# Fitting a nanobody to a PilZ domain

How can an antibody loop grip a surface that mixes nonpolar strands with arginine-rich loops? It must cover greasy side chains, satisfy exposed backbone groups and accommodate charge, all at once. The target here is a PilZ domain-containing protein from unclassified Acidobacteriota, possibly one domain of a longer chain.

Target sequence: MPEPNRRSSERRRVPRIKVDFPVTVNWGRKQYKWRAEEFSEYGILLVAPQKELVGQEISIQLTLEPPDTPLALQGMVVYSIAAGLGVRFKNVSPQQQAILTHYVQERGIGIAKPSSTKGKQPSA

Starting nanobody: QVQLQESGGGLVQAGDSLRLSCAASGRTFSALTNGWFRQAPGKEREFVAGIPGDGKFKHYADFVKGRFTISRDNVKNTVYLQMNSLKPEDTAVYYCAADEFHMFFEDEDFFDYWGQGTQVTVSS

Predicted starting complex, target first:
């Protein structure tokens, strides 16, 4: 008898969100100012041309809003694609993890719904 | 939606080679992040290899680096896992995985789409 590959309508997955906020990246003595395009509690996709950073550790400073919550994170650049650099966070403290989880969960609900909420006025 | 179908599993002897295939349908193949995972009896499902989006960067779990090679064929919309120098501990169900976000890591929870799995059995 064939068995379904997935038997539930619920899915386990890491919440990921589309974002657009500034990020400061430090690598050795170099500093870059880039923007984030994808964000999760475990990593970030940076809009960045520096493919030579693949395999390198970097420092990341960003501010989540709202409320303004500055974070200083460390990460490993895992890969480069046309969209940018994929960075996995490292050594995330429990306090930082809670902040990341909360931010992504809060906005993951918003991403699951249509972002446009402008309604047309009823004629009647 | 993305549908994935693995093939190429079977029973082989230690030291043999085997190539697994994963045919993808639905979305444009070159836009997907692909991965291979495996699950041995009584063990957790674990990452084997990944190829992010369209970046051509290949990532391997430490235990398989050097013996396995991930590749993709955009004409056939197929991802491959070439497995050389197989050992009895490679015995597992091998799963193909894919995702529409560009971000991925070694964690199965970053992949929304999964094949049904193909059994690989390596006899001593």
């Amino acid at each position: 008898m064939p068995e379904p590959n997935r038997r539930s309508s619920e899915r386990r997955r890491v919440p990921r969100i589309k974002v657009d906020f500034p990020v400061t990246v430090n690598w050795g003595r170099k500093q870059y100012k880039w923007r984030a395009e994808e964000f999760s509690e475990y990593g970030i996709l940076l809009v960045a041309p520096q493919k030579e950073l693949v395999g390198q550790e970097i420092s990341i400073q960003l501010t989540l809003e709202p409320p303004d919550t500055p974070l200083a994170l460390q990460g490993m650049v895992v890969y480069s694609i046309a969209a940018g650099l994929g960075v996995r966070f490292k050594n995330v403290s429990p306090q930082q993890q809670a902040i990341l989880t909360h931010y992504v969960q809060e906005r993951g609900i918003g991403i699951a719904k249509p972002s446009s909420t402008k309604g047309k006025q009823p004629s009647a | 939606q993305v549908q994935l179908q693995e093939s190429g599993g079977g029973l082989v002897q230690a030291g043999d080679s085997l190539r697994l295939s994963c045919a993808a349908s639905g979305r444009t193949f070159s836009a997907l992040t692909n991965g291979w995972f495996r699950q041995a009896p009584g063990k957790e499902r674990e990452f084997v290899a990944g190829i992010p989006g369209d970046g051509k960067f290949k990532h391997y779990a430490d235990f398989v680096k050097g013996r396995f090679t991930i590749s993709r064929d955009n004409v056939k919309n197929t991802v491959y896992l070439q497995m050389n120098s197989l050992k009895p501990e490679d015995t597992a169900v091998y799963y193909c995985a894919a995702d529409e976000f560009h971000m991925f890591f070694e964690d199965e929870d970053f992949f929304d789409y999964w094949g049904q799995g193909t059994q690989v059995t390596v006899s001593s």

All structures and outcomes come from structure prediction, and none has been tested experimentally. Numbering runs sequentially along each chain, without an antibody numbering scheme.

At the start, CDR3 spans the target's strands and neighboring loops, while CDR2 sits near target residues 78–82. Each design makes its swaps in the incumbent, the best nanobody so far, and is compared with it. Residues belong to the nanobody unless marked as the target's.

## Design 1

Problem: What does F101Y/D109N do in CDR3?

Solution: The pair is predicted to be neutral. Tyr101 keeps the old ring's contacts, adding target Ile17 and a hydrogen bond to the target Arg16 backbone. Asn109 retains the backbone bond to target Val14 but leaves target Arg13. Gain and loss may cancel.

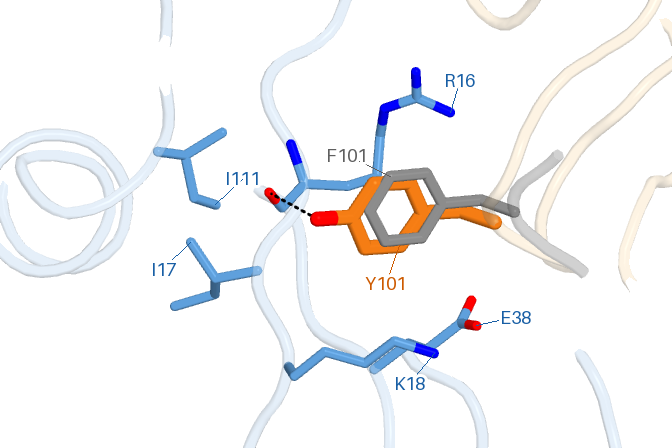
F101Y, with the old side chain gray, the new one orange, and target residues including Arg16, Ile17, Lys18 and Glu38 blue. Dashes in these pictures mark polar contacts in a single prediction; a bond that most other predictions lack is treated as absent in the text.

## Design 2

Problem: How does F105H, a more polar ring in CDR3, fare?

Solution: The calculation is indifferent. Phe105 lies against target Gly43, Val78, Val87 and Arg88, whereas histidine finds no lasting partner. That packing appears dispensable.

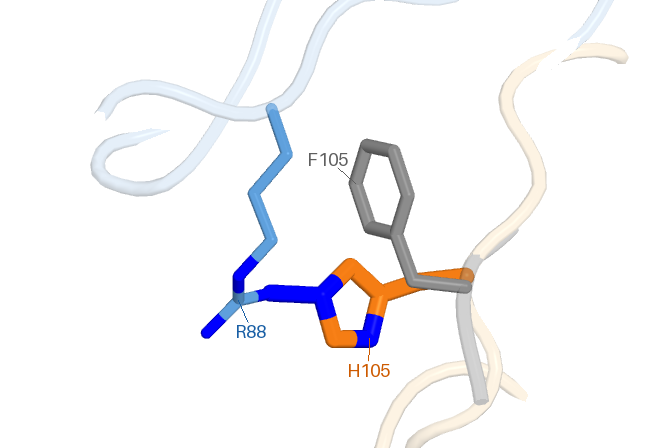
F105H near target Arg88, with the old binder overlaid on the new pose.

## Design 3

Problem: What happens with P52M/H102K, in CDR2 and CDR3?

Solution: No net change is predicted. Met52 touches target Ile81, as proline does. Lys102 forms a salt bridge with target Glu37 but gives up histidine's packing and its backbone bond to target Tyr79.

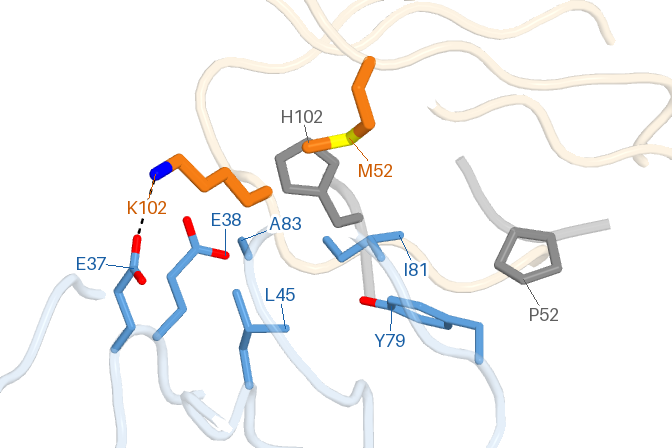
P52M/H102K with target Glu37, Glu38, Leu45, Tyr79 and Ile81.

## Design 4

Problem: And H102K alone?

Solution: This swap is predicted to be beneficial and enters the incumbent. Lysine again reaches target Glu37, this time retaining packing against target Glu38 and Leu45, and Phe57 shifts onto target Ser80 and Ile81. A long cationic side chain plausibly suits this acidic spot, and Met52 seems to mask the benefit in Design 3.

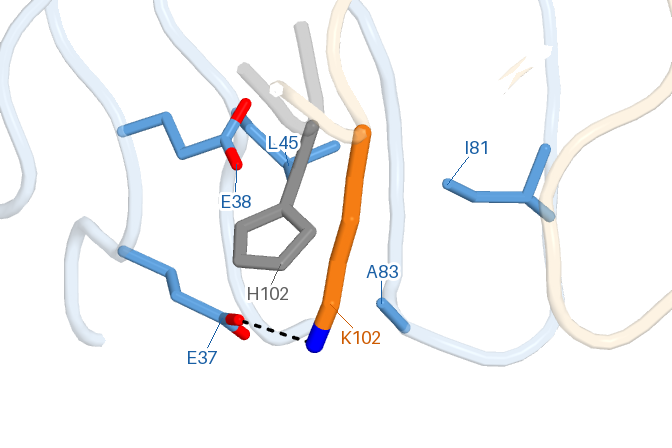
H102K near target Glu37, Glu38 and Leu45, with the old binder overlaid on the new pose.

## Design 5

Problem: What follows from F57Y/D112W, in CDR2 and CDR3?

Solution: The prediction is neutral. Tyr57 trades target Lys51 for target Tyr79. Trp112 still rests on target Arg13 but cannot form aspartate's salt bridge; Asp99 picks one up, perhaps compensating.

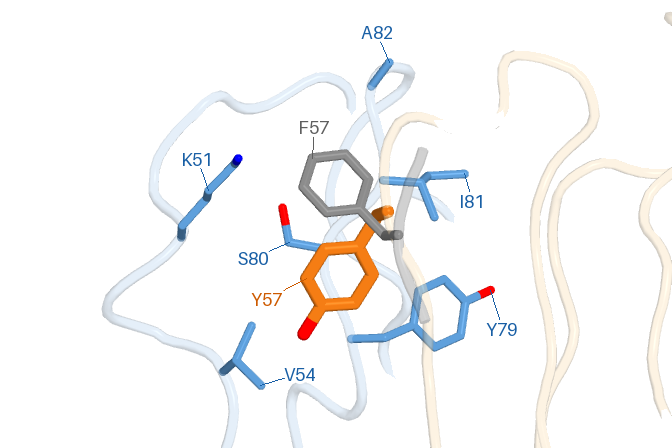
F57Y with target Lys51, Tyr79, Ser80 and Ile81.

## Design 6

Problem: How is F111I received in CDR3?

Solution: The calculation disfavors it and cannot place the nanobody with confidence. Phe111 has no persistent target contact, so contacts offer no explanation. Its ring may support the loop's shape.

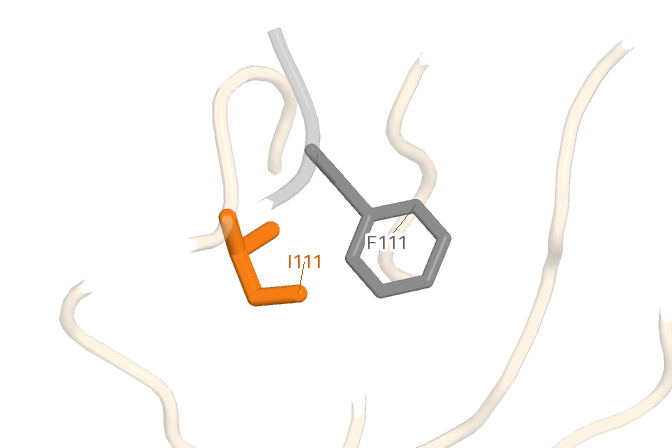
F111I, with no target residue close enough to draw.

## Design 7

Problem: What about F110S, next door?

Solution: It is predicted to be deleterious. Serine preserves the backbone bond to target Arg16 but loses the ring's packing against target Val14 and Arg16. It is probably too small to cover them.

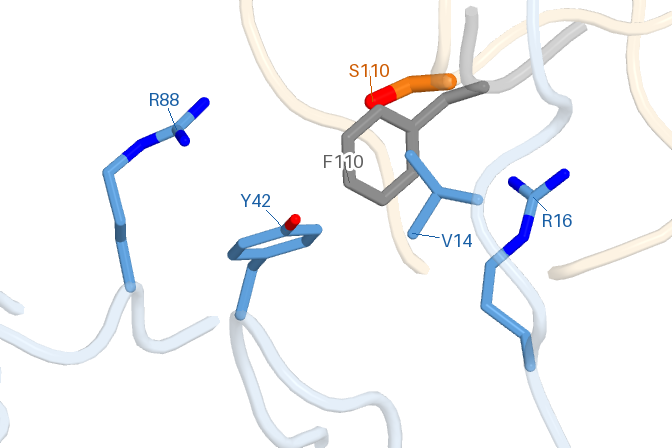
F110S with target Val14, Arg16, Tyr42 and Arg88.

## Design 8

Problem: What do the CDR3 swaps M103L/E108D do?

Solution: The calculation favors them, and both are carried forward. Leu103 keeps methionine's place against target Glu38, Phe39, Gly43 and Ile44, adding target Leu45 and a backbone bond to target Arg16. Asp108 loses a marginal contact with target Arg7. Branched leucine may fit this patch better, but neither swap is tested alone.

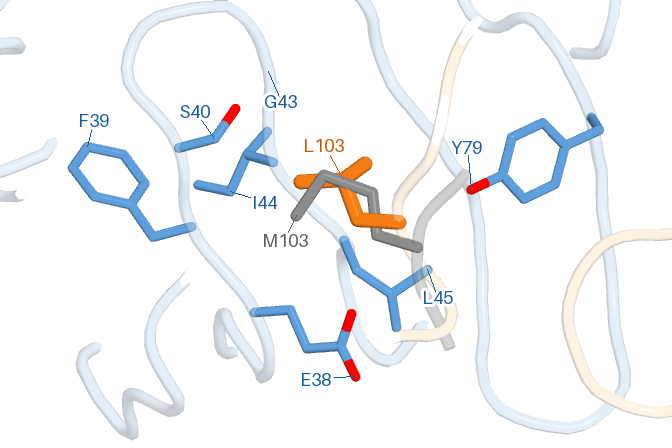
M103L among target Glu38, Phe39, Gly43, Ile44 and Leu45.

## Design 9

Problem: How does P52Y/D109Y, a tyrosine each in CDR2 and CDR3, fare?

Solution: It is predicted to be strongly deleterious. Tyr52 loses proline's contact with target Ile81, and Asp54 loses its bond to the target Ala82 backbone. Tyr109 only grazes the target loop, without aspartate's backbone bond to target Val14. Either bulky ring could be responsible.

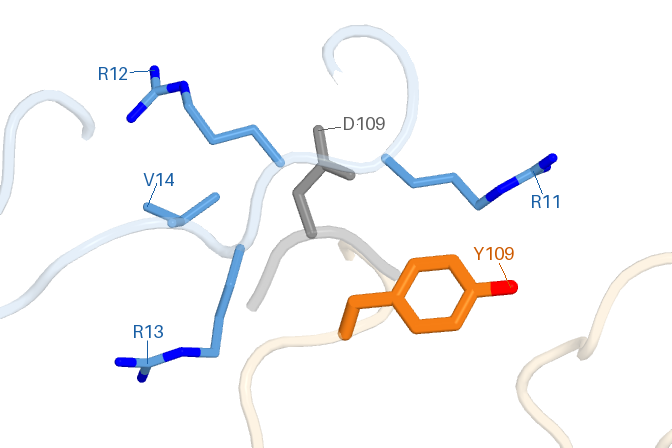
D109Y beside target Arg11, Arg12, Arg13 and Val14.

## Design 10

Problem: What does F101S/F110Y do in CDR3?

Solution: This pair is disfavored. Ser101 hydrogen-bonds to target Glu38 but no longer covers target Ile17 and Lys18. Tyr110 keeps target Val14 and Arg16 but loses target Tyr42. Reduced packing at either position could account for the result.

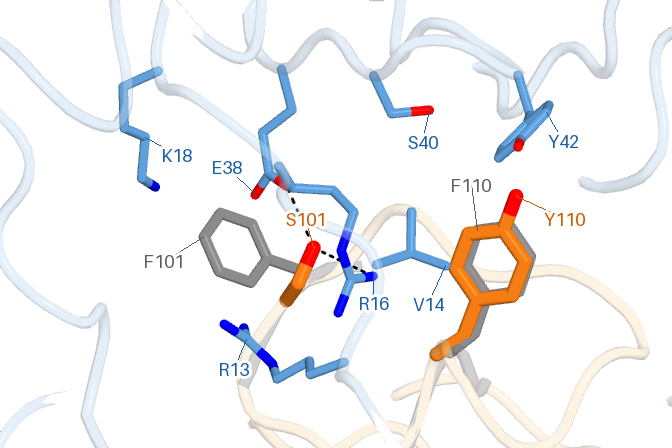
F101S/F110Y with target Val14, Arg16, Lys18, Glu38 and Tyr42.

## Design 11

Problem: What comes of E100R, a charge reversal in CDR3?

Solution: A deleterious effect is predicted. Neither side chain holds a steady target contact, leaving the cause open. Added positive charge may sit poorly near so many target arginines.

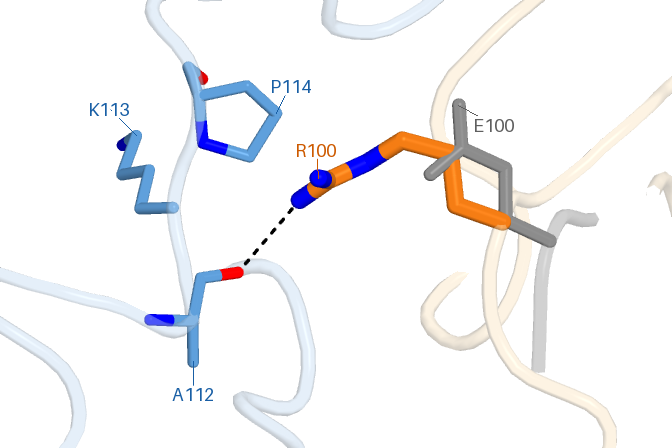
E100R with target Ala112, Lys113 and Pro114.

## Design 12

Problem: How does F29V/F105H, in CDR1 and CDR3, compare?

Solution: It is predicted to be beneficial and becomes the incumbent. Position 29 makes no lasting target contact before or after. His105 retains only target Arg88 from phenylalanine's partners, while salt bridges appear from Glu106 to target Arg88 and from Asp112 to target Arg16. These may outweigh the lost packing. Since F105H is neutral in Design 2, the gain may depend on Val29 or the intervening swaps.

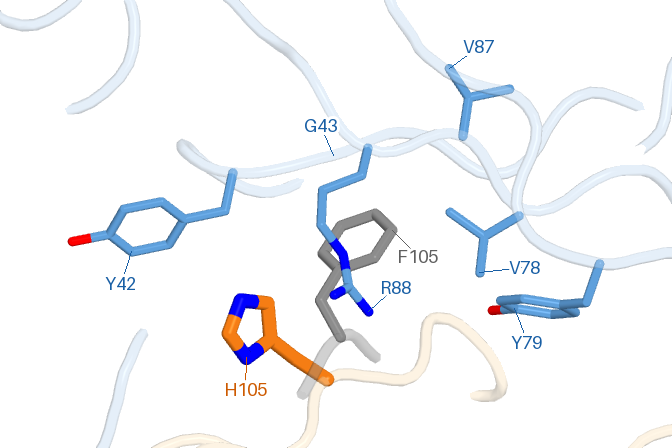
F105H with target Gly43, Val78, Val87 and Arg88.

## Design 13

Problem: What is the effect of E106S in CDR3?

Solution: The calculation strongly disfavors it. Serine cannot replace the salt bridge to target Arg88. The Asp109 backbone bond to target Val14 and the Asp112 bridge to target Arg16 also vanish, suggesting that Glu106 helps position the whole loop.

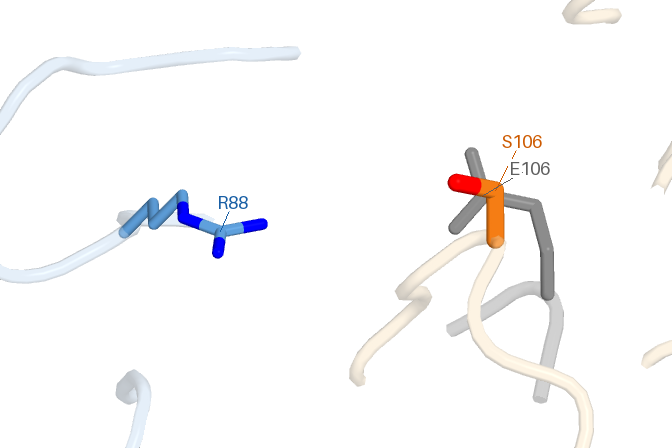
E106S beside target Arg88.

## Design 14

Problem: What if the swaps are E106S/D109E?

Solution: The pair is predicted to be deleterious, though less severely than E106S alone. The bridge to target Arg88 is again missing. Glu109 rests on target Arg11 and Arg12, abandoning aspartate's bridge to target Arg6 and backbone bond to target Val14. Its longer reach may offer partial compensation.

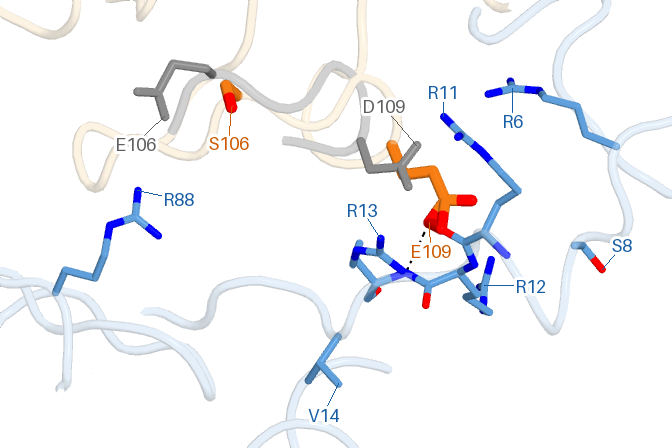
E106S/D109E with target Arg6, Arg11, Arg12, Val14 and Arg88.

## Design 15

Problem: How does H105D, another acid in CDR3, fare?

Solution: It is strongly disfavored. Asp105 replaces histidine's packing on target Arg88 with a salt bridge, but Glu106 loses its own. The adjacent acids may compete for one arginine.

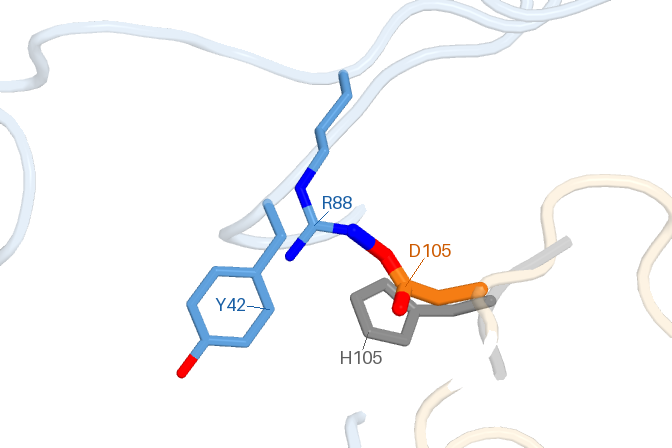
H105D with target Tyr42 and Arg88.

## Design 16

Problem: What does D107G do in CDR3?

Solution: The swap is predicted to be beneficial and joins the incumbent. Glycine surrenders a salt bridge to target Arg6, while Asp109 gains packing against target Val14. Greater backbone freedom may let the loop settle better.

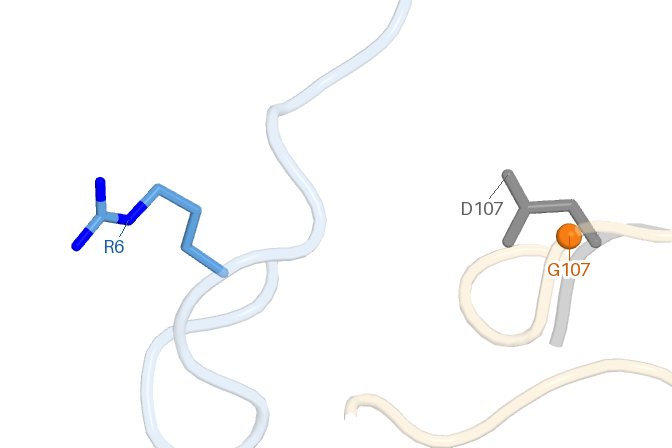
D107G near target Arg6.

## Design 17

Problem: What follows from E100L/F110V in CDR3?

Solution: A large deleterious effect is predicted. Leu100 loses a faint contact with target Lys18. Val110 keeps its backbone bond but stops packing against target Val14, Arg16 and Tyr42, and the Glu106 bridge to target Arg88 disappears. This echoes F110S, though Leu100 may contribute.

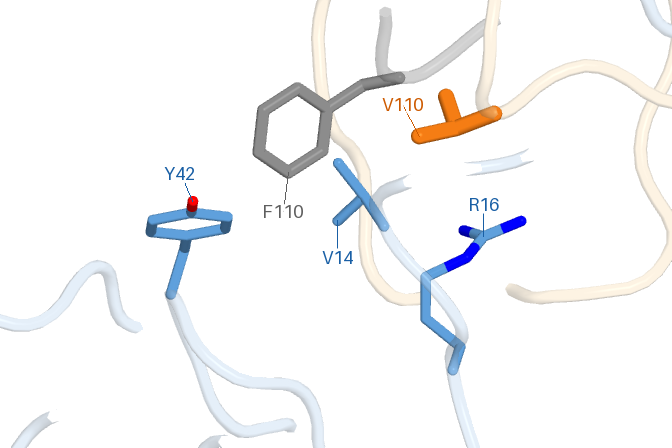
F110V with target Val14, Arg16 and Tyr42.

## Design 18

Problem: How does F101W, a larger ring in CDR3, compare?

Solution: The calculation disfavors it. Tryptophan touches the same target residues, Arg16, Ile17, Lys18 and Glu38, but the pose moves. Lys102 gains contacts while Asp112 loses its bridge to target Arg16, so the extra bulk may disturb the fit elsewhere.

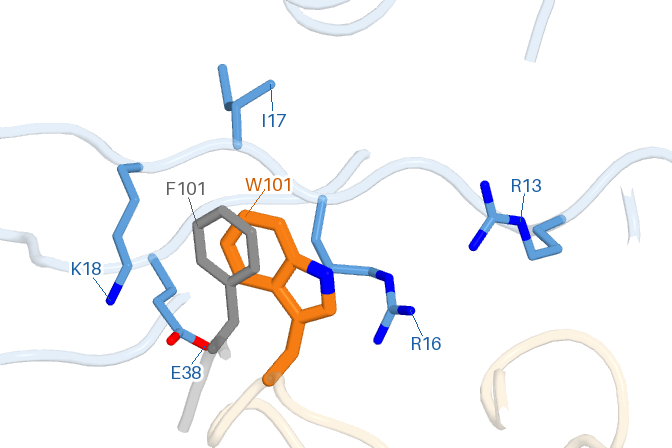
F101W with target Arg16, Ile17, Lys18 and Glu38.

## What the target wants

The overall best is Design 16, carrying F29V/H102K/M103L/F105H/D107G/E108D. The calculation favors it strongly over the start and models its interface confidently.

Final nanobody: QVQLQESGGGLVQAGDSLRLSCAASGRTVSALTNGWFRQAPGKEREFVAGIPGDGKFKHYADFVKGRFTISRDNVKNTVYLQMNSLKPEDTAVYYCAADEFKLFHEGDDFFDYWGQGTQVTVSS

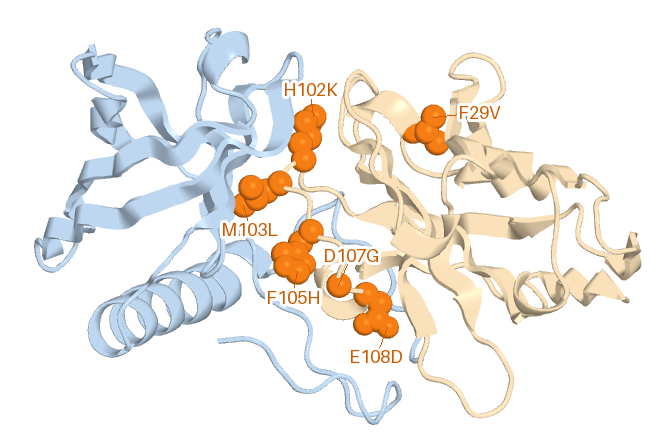
The final complex, with the target pale blue, the binder pale orange and changed side chains as orange spheres.

The predictions favor a CDR3 whose backbone, at positions 102–104, hydrogen-bonds to target Glu38, Tyr79 and Arg88. Lysine suits 102, although its bridge to target Glu37 is absent from the final model. Leucine at 103 covers the patch around target Phe39 and Ile44, while Phe104 and CDR2's Phe57 rest on target Tyr79. Asp54 holds the target Ala82 backbone.

Phenylalanines at 101 and 110 are favored for packing around target Arg16. So are well-placed acids: Glu106 against target Arg88, with His105 alongside, and Asp109 where the backbone meets target Val14. Asp99 and Asp112 also pair with target Arg16, while glycine is preferred to an acid at 107.

The predictions argue against small residues at 110, tryptophan at 101, isoleucine at 111, arginine at 100, an acid at 105 and the loss of Glu106. On this target, a salt bridge appears to be worth having when it also lets the rest of the loop fit.